# Side-chain substitutions in a nanobody against an archaeal winged helix-turn-helix regulator

Target, a winged helix-turn-helix transcriptional regulator: MKNELLILKALADETRLKIVELLIEGEKCVCEIFPYIKRTQSTISLQLEVLKKAGILDSKKQGRKVYYFISNNKIYSILELLGIKTDKKNKNNGNNKDYKNKTYKK

Starting nanobody: QVQLQESGGGLVQPGGSLRLSCAASGSTFILDFMGWYRQVPGKERELVATIDDDGDTDFADSARGRFTISRGNAKNTVYLQMNNLKPEDTAVYYCWSFTFDYSQTETWGQGTQVTVSS

This is the structural model for those sequences.
């Protein structure tokens, strides 16, 4: 119950929602997010940390960069219900199992 | 309702120092983030520094190495120590907070003027 409210409060911001939308296709560092958002990199870093504290994102260090990714599969469903396009892979290793992708009609 | 009060702004010569203070009232919880933004007239507010409820800090590139942010002993009090000030640091500095604990997640102070000029 409290986790749902954290998620809703974290998504209730234009910049944070845009960041989550950008991460639908996969993990990104701040440098890859920055070109799409008219905010400073420090502001984007702060918004990423807000999203992590809400349990929407997680991060991993890869070389000298920190990469952020959607860590809660419910986020894809929430975005889809809001009318934001999502990727049906849901973070699996990108193996294309066409049998799942063929069944979107009732 | 969280309310923020800044103090410590003023006029200083290049190379000088100032310490800004911010105290939050109206919260029974430690706020998830506190920090400082600054604004030059005609431009958007920009983040300067943040500190979270665990004490982890972050800084804009323009502030890194010259500014420090710290918590006070009083609950939800933060300080921005600004050293080696430059004319480019002239701005209105706003205390800022974010918390998940209340309906109003984001709160801003009234701002305090910092002027760096000879």
């Amino acid at each position: 119950m409290k986790n749902e409210l954290l998620i809703l409060k974290a998504l209730a911001d234009e910049t944070r929602l845009k960041i989550v939308e950008l991460l639908i296709e996969g993990e990104k560092c701040v440098c890859e997010i920055f070109p799409y958002i008219k905010r400073t990199q420090s502001t984007i870093s702060l918004q990423l940390e807000v999203l992590k504290k809400a349990g929407i994102l997680d991060s991993k260090k890869q070389g000298r960069k920190v990469y952020y990714f959607i860590s809660n599969n419910k986020i894809y469903s929430i975005l889809e219900l809001l009318g934001i396009k999502t990727d049906k892979k849901n973070k699996n290793n990108g193996n294309n199992k066409d049998y799942k992708n063929k069944t979107y009609k009732k | 309702q969280v309310q923020l009060q800044e103090s410590g702004g003023g006029l200083v010569q290049p190379g000088g120092s100032l310490r800004l203070s911010c105290a939050a009232s109206g919260s029974t919880f430690i706020l998830d983030f506190m920090g400082w933004y600054r604004q030059v007239p005609g431009k958007e507010r920009e983040l300067v520094a943040t500190i979270d409820d665990d004490g982890d800090t972050d800084f804009a590139d323009s502030a890194r190495g010259r500014f420090t942010i710290s918590r006070g002993n009083a609950k939800n009090t933060v300080y921005l120590q600004m050293n080696n000030l430059k004319p480019e640091d002239t701005a209105v500095y706003y205390c800022w907070s974010f918390t998940f604990d209340y309906s109003q997640t984001e709160t801003w102070g009234q701002g305090t003027q910092v002027t760096v000029s000879s």

The site is largely helical. Target Leu6, Ala10, Leu46 and Val50 offer hydrophobic surface, with Lys9, Arg16, Glu49 and Lys53 among its charged residues. Both chains are numbered sequentially, without an antibody scheme.

All structures and effects described here are computed, and none is measured. Each step mutates the nanobody and is compared with the reference, the best design so far.

## 1. Positions 50 and 100

Serine goes in place of Thr50, which touches target Leu46, and valine in place of CDR3's Phe100, which contacts target Leu6, Lys9, Ala10, Val50 and Ala54. The pair is predicted to be beneficial and becomes the reference. Ser50 keeps its contact, while Val100 meets target Leu6 and Lys53. The salt bridges from nanobody Asp52 and Asp54 to that lysine give way to one from Asp32. Smaller side chains may let the surfaces settle differently.

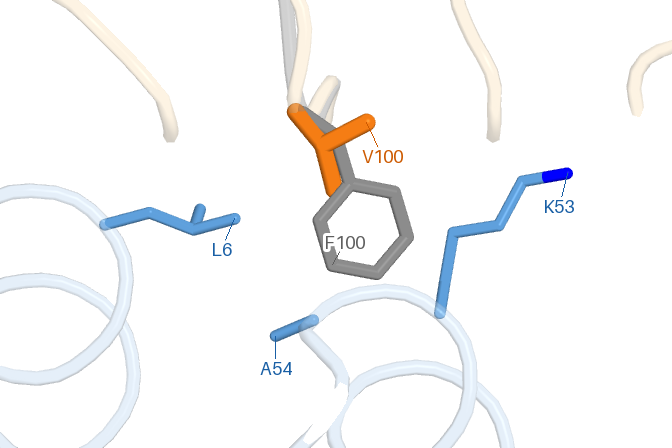
Valine in place of Phe100 near target Leu6, Lys53 and Ala54, with the old side chain gray, the new orange and the target blue. Only one of the repeated predictions is pictured each time, with dashes for its possible hydrogen bonds; a bond that most other predictions lack is treated as absent in the text.

## 2. Positions 28 and 58

This step puts serine in place of Thr28, which has no lasting contact, and lysine in place of CDR2's Asp58, which grazes target Ser42 and Ser45. The change is predicted to be advantageous and is carried forward. Lys58 hydrogen-bonds to target Ser45 and reaches Leu46 and Glu49. Its length and positive charge plausibly suit this acidic neighbor, although the mutations are not separated.

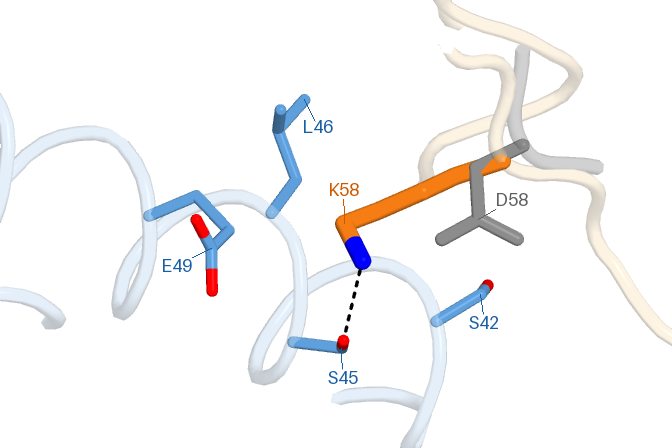
Lysine in place of Asp58 near target Ser45, Leu46 and Glu49.

## 3. Positions 50 and 58

Threonine returns in place of Ser50, beside target Leu46, and aspartate in place of Lys58, which touches target Ser45, Leu46 and Glu49. Together they are predicted to be severely deleterious. No reliable complex emerges, perhaps because both earlier substitutions help to seat CDR2.

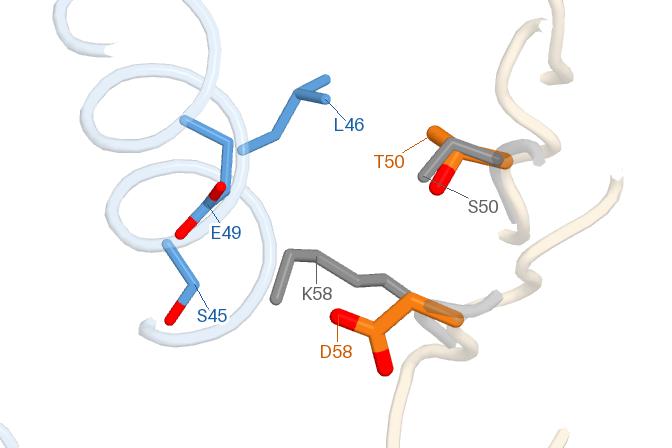
Threonine in place of Ser50 and aspartate in place of Lys58 near target Ser45, Leu46 and Glu49.

## 4. Positions 53 and 106

Asparagine goes in place of Asp53, salt-bridged to target Lys53, and methionine in place of Glu106, which pairs with target Arg16 but lies near the similarly charged Asp13. The result is predicted to be highly damaging, and the placement becomes uncertain. Neutral residues cannot form these salt bridges, which may outweigh any repulsion relieved.

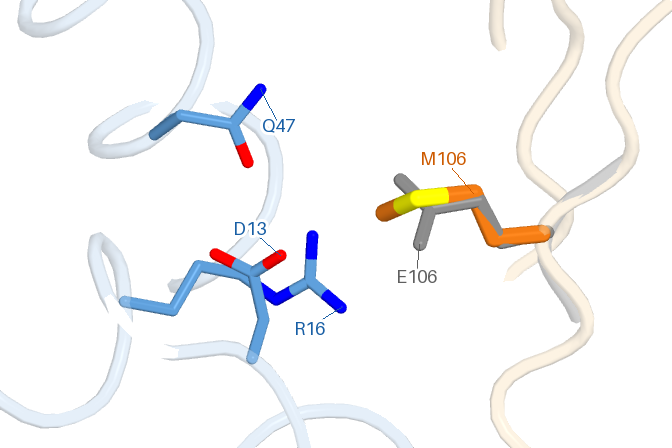
Methionine in place of Glu106, overlaid on the earlier pose, near target Asp13 and Arg16.

## 5. Positions 98 and 102

CDR3 receives valine in place of Phe98, which touches target Val50, and alanine in place of Tyr102, which touches target Lys2 and forms a backbone hydrogen bond to Lys9. This is predicted to be strongly deleterious. Only the Lys2 contact disappears at these positions, but nanobody Val100 also leaves target Leu6, suggesting looser packing of the loop.

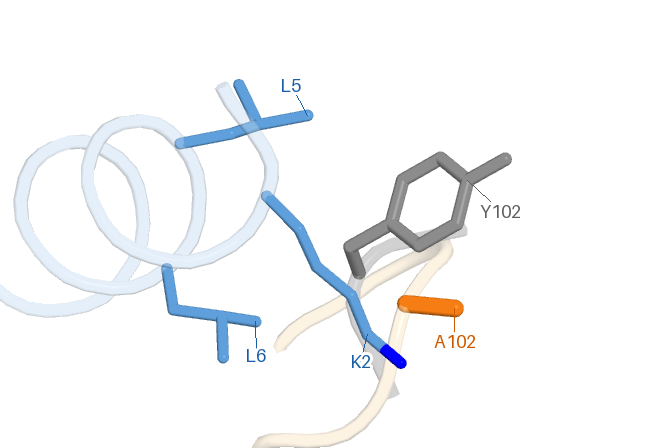
Alanine in place of Tyr102 near target Lys2, Leu5 and Leu6.

## 6. Positions 33 and 103

Leucine goes in place of CDR1's Phe33, which spans target Leu46, Glu49, Val50 and Lys53, and glutamine in place of Ser103, which brushes target Lys9. The combination is predicted to be very damaging. No dependable arrangement is found; leucine may cover this patch less well than a flat ring.

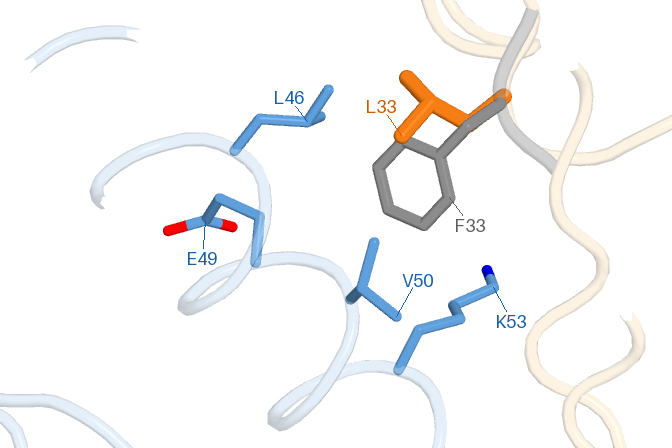
Leucine in place of Phe33, overlaid on the earlier pose, near target Leu46, Glu49, Val50 and Lys53.

## 7. Positions 33 and 58

Next come tyrosine in place of Phe33 and asparagine in place of Lys58, both of which contact target Leu46 and Glu49. The pair is predicted to be deleterious. Neither new residue retains Glu49, Asn58 loses the hydrogen bond to target Ser45, and nanobody Asp53 loses its salt bridge. Either the added hydroxyl or the shorter reach could be responsible.

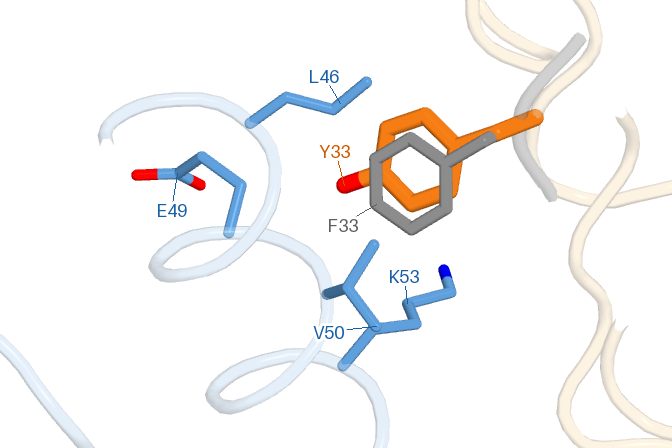
Tyrosine in place of Phe33 near target Leu46, Glu49, Val50 and Lys53.

## 8. Positions 31, 102 and 105

Phenylalanine goes in place of Leu31, which makes no persistent contact, glycine in place of Tyr102, which meets target Lys2 and Lys9, and alanine in place of Thr105, which rests against that Lys9. The set is predicted to be beneficial and becomes the reference. Only Ala105 steadily touches the target, still at Lys9, while nanobody Lys58 loses its hydrogen bond and its contact with target Glu49. These contacts do not explain the gain.

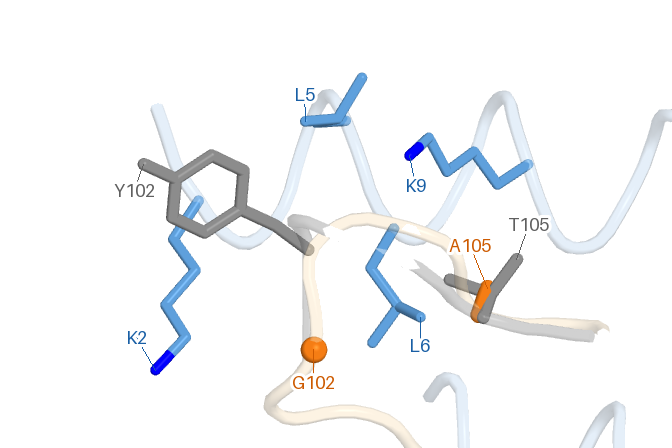
Glycine in place of Tyr102 and alanine in place of Thr105 near target Lys2, Leu6 and Lys9.

## 9. Positions 98, 101 and 106

This step places histidine in place of Phe98, now against target Leu6, Ala10 and Val50; glutamine in place of Asp101, which skims target Lys2; and lysine in place of Glu106, the partner of target Arg16. It is predicted to be severely damaging, and the complex cannot be modelled reliably. A polar ring on hydrophobic surface and a positive charge facing arginine are both plausible causes.

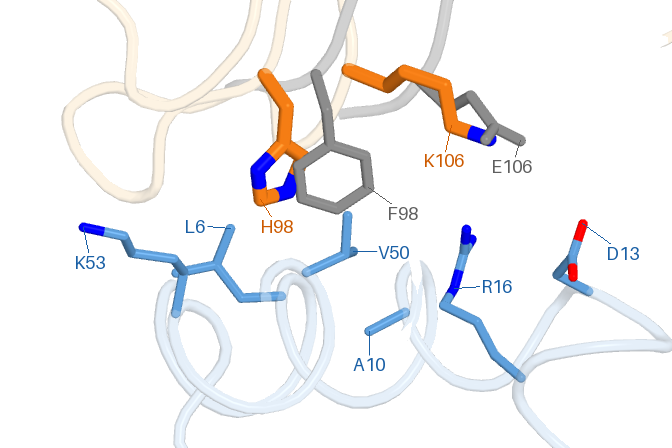
Histidine in place of Phe98 and lysine in place of Glu106 near target Leu6, Ala10, Arg16 and Val50.

## 10. Positions 33 and 50

Histidine goes in place of Phe33 and phenylalanine in place of Ser50, both neighbors of target Leu46. The outcome is predicted to be highly deleterious, with no trustworthy placement. Added polarity at 33 or crowding at 50 could disrupt the packing.

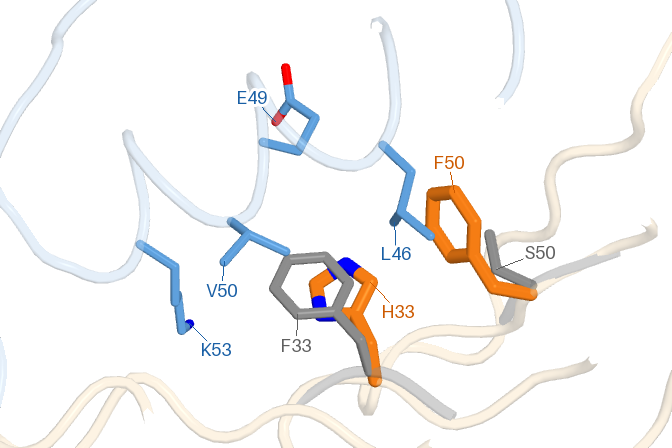
Histidine in place of Phe33 and phenylalanine in place of Ser50, overlaid on the earlier pose, near target Leu46 and Val50.

## 11. Positions 58 and 100

Aspartate goes in place of Lys58, which contacts target Ser45 and Leu46, and phenylalanine in place of Val100, which contacts target Leu6 and Lys53. This is predicted to be damaging. Phe100 adds target Ala54 and a backbone bond to Lys9, but Asp58 only grazes target Ser45, and nanobody Trp96 leaves target Val50. Local gains seem to cost packing elsewhere.

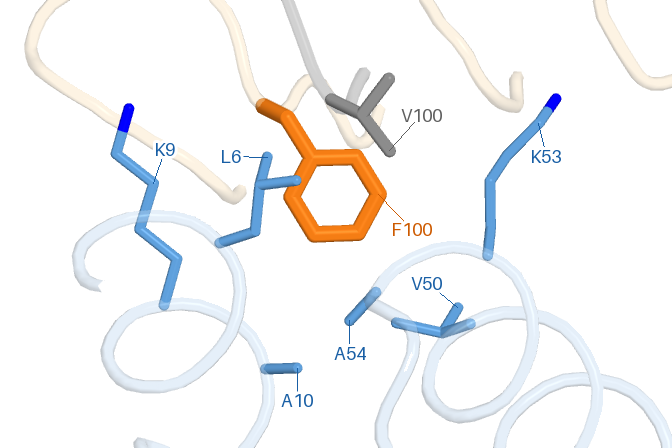
Phenylalanine in place of Val100 near target Leu6, Lys9, Lys53 and Ala54.

## 12. Positions 58 and 100

From the same reference contacts, asparagine goes in place of Lys58, with phenylalanine in place of Val100. This pair too is predicted to be deleterious. Asn58 hydrogen-bonds to the backbone of target Ser42, but nanobody Trp96 again leaves target Val50, and nanobody Asp32 loses its salt bridge. The aspartate's charge is therefore unlikely to explain step 11 alone.

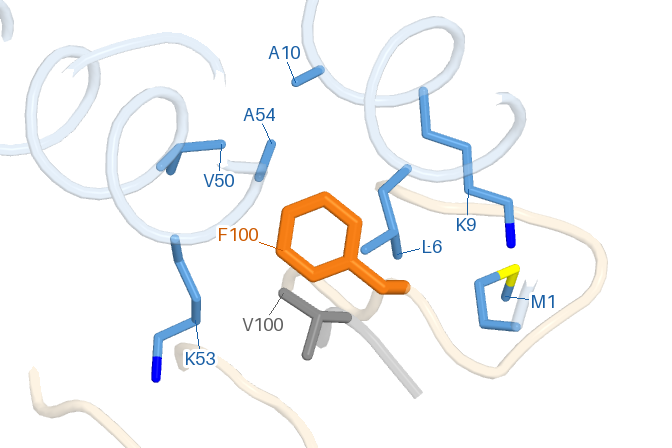
Phenylalanine in place of Val100 near target Leu6, Lys9, Val50, Lys53 and Ala54.

## 13. Positions 59 and 103

Proline goes in place of Phe59, which brushes target Ser42, and phenylalanine in place of Ser103, whose backbone bonds to target Lys9. The change is predicted to be damaging. That bond survives, but nanobody Lys58 leaves target Ser45 and Leu46, possibly because the adjacent proline distorts the backbone.

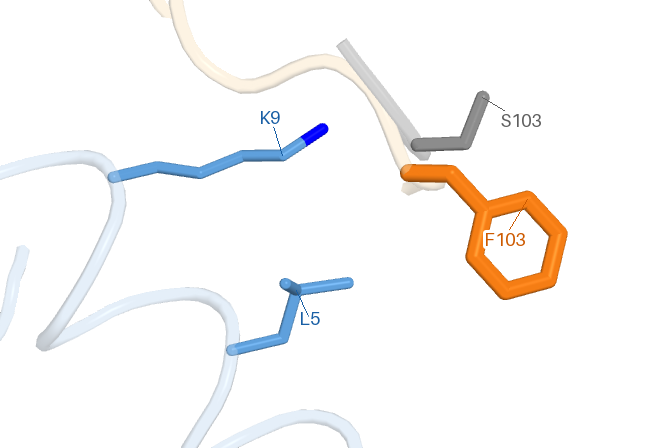
Phenylalanine in place of Ser103 near target Leu5 and Lys9.

## 14. Positions 50, 58 and 100

Threonine in place of Ser50, beside target Leu46, joins asparagine in place of Lys58 and phenylalanine in place of Val100. The trio is predicted to be strongly deleterious. Thr50 keeps the contact, but nanobody Tyr37 loses target Leu46 and Gln47. Only threonine distinguishes this variant from the milder step 12, suggesting that its extra methyl group fits poorly in this background.

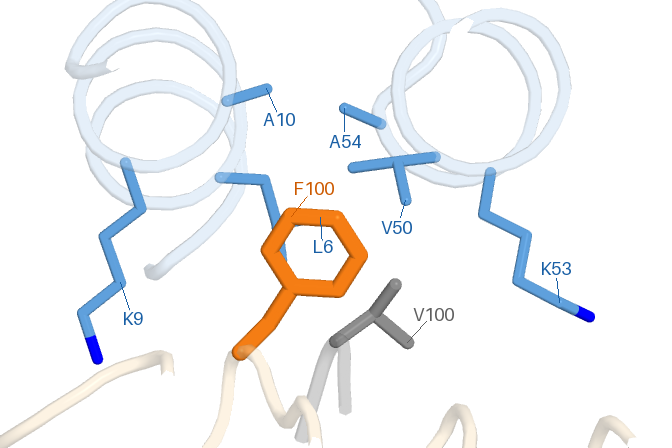
Phenylalanine in place of Val100 near target Leu6, Ala10, Lys53 and Ala54.

## 15. Positions 50 and 98

Tryptophan goes in place of Ser50, next to target Leu46, and tyrosine in place of Phe98, against target Leu6, Ala10 and Val50. The pair is predicted to be severely damaging. The nanobody sits differently, with Trp50 against target Glu49 and Tyr98 hydrogen-bonded to target Arg16 and Gln47. The added bulk or hydroxyl may not fit the previous arrangement.

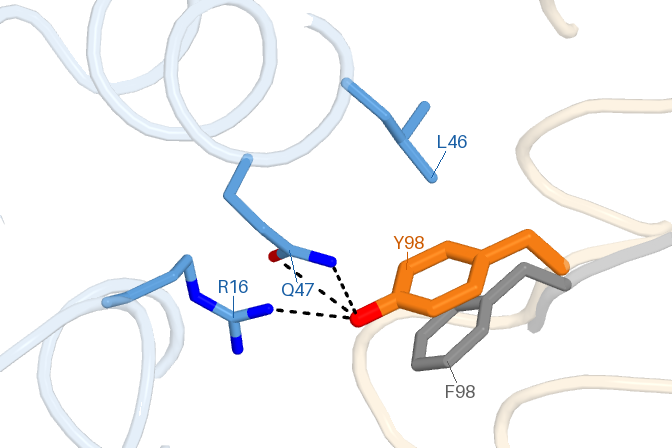
Tyrosine in place of Phe98, with the old nanobody overlaid on the new pose, near target Arg16, Leu46 and Gln47.

## 16. Positions 32 and 50

Threonine goes in place of Asp32, salt-bridged to target Lys53, and asparagine in place of Ser50, against target Leu46. This is predicted to be highly deleterious. Thr32 touches the lysine without pairing charges, and Asn50 scarcely meets the leucine. Both losses may contribute.

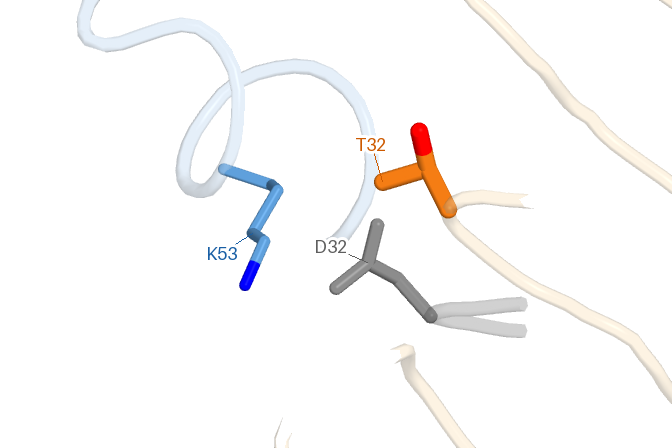
Threonine in place of Asp32 near target Lys53.

## 17. Positions 59 and 100

Tyrosine goes in place of Phe59, which grazes target Ser42, and glycine in place of Val100, against target Leu6 and Lys53. The result is predicted to be damaging. Tyr59 remains peripheral, while Gly100 hardly reaches either of valine's partners, so lost packing is the likelier cause.

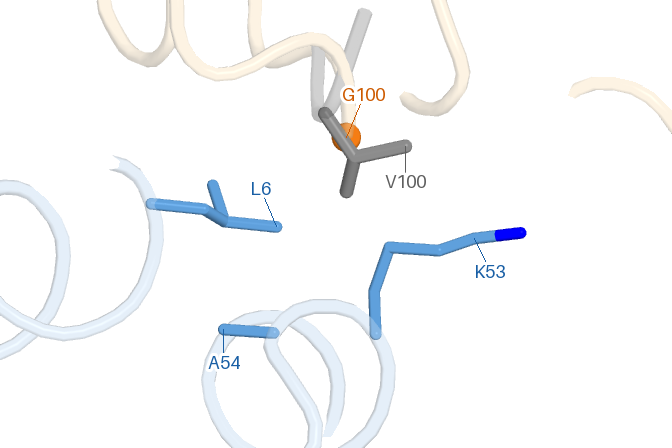
Glycine in place of Val100 near target Leu6, Lys53 and Ala54.

## What the predictions favor

The best design comes from step 8 and carries Ser28, Phe31, Ser50, Lys58, Val100, Gly102 and Ala105. It is predicted to be far better than the start, with a confidently modelled interface.

Final nanobody: QVQLQESGGGLVQPGGSLRLSCAASGSSFIFDFMGWYRQVPGKERELVASIDDDGDTKFADSARGRFTISRGNAKNTVYLQMNNLKPEDTAVYYCWSFTVDGSQAETWGQGTQVTVSS

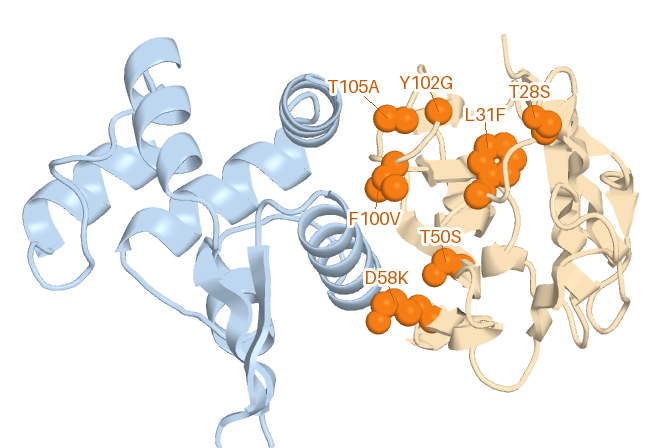
The final complex, with the target pale blue, the nanobody pale orange and side chains differing from the start as orange spheres.

Because mutations come in groups, single-position preferences remain inferences. The predictions favor nanobody Phe33, Trp96 and Phe98 over the hydrophobic surface of target Leu6, Ala10, Leu46 and Val50. Around them, they favor a small serine at 50, a long lysine at 58 and a compact valine at 100.

Acidic nanobody residues at 32 and 53 complement target Lys53, as Glu106 does target Arg16. The framework, never mutated here, also contributes: Tyr37 meets target Leu46 and Gln47, while residues 44 to 47 engage the target from Arg39 to Thr43.

The changes to avoid, on these predictions, are enlarging residue 50, shortening Lys58, removing the paired acids, placing phenylalanine or glycine at 100, and making Phe33 or Phe98 smaller or more polar.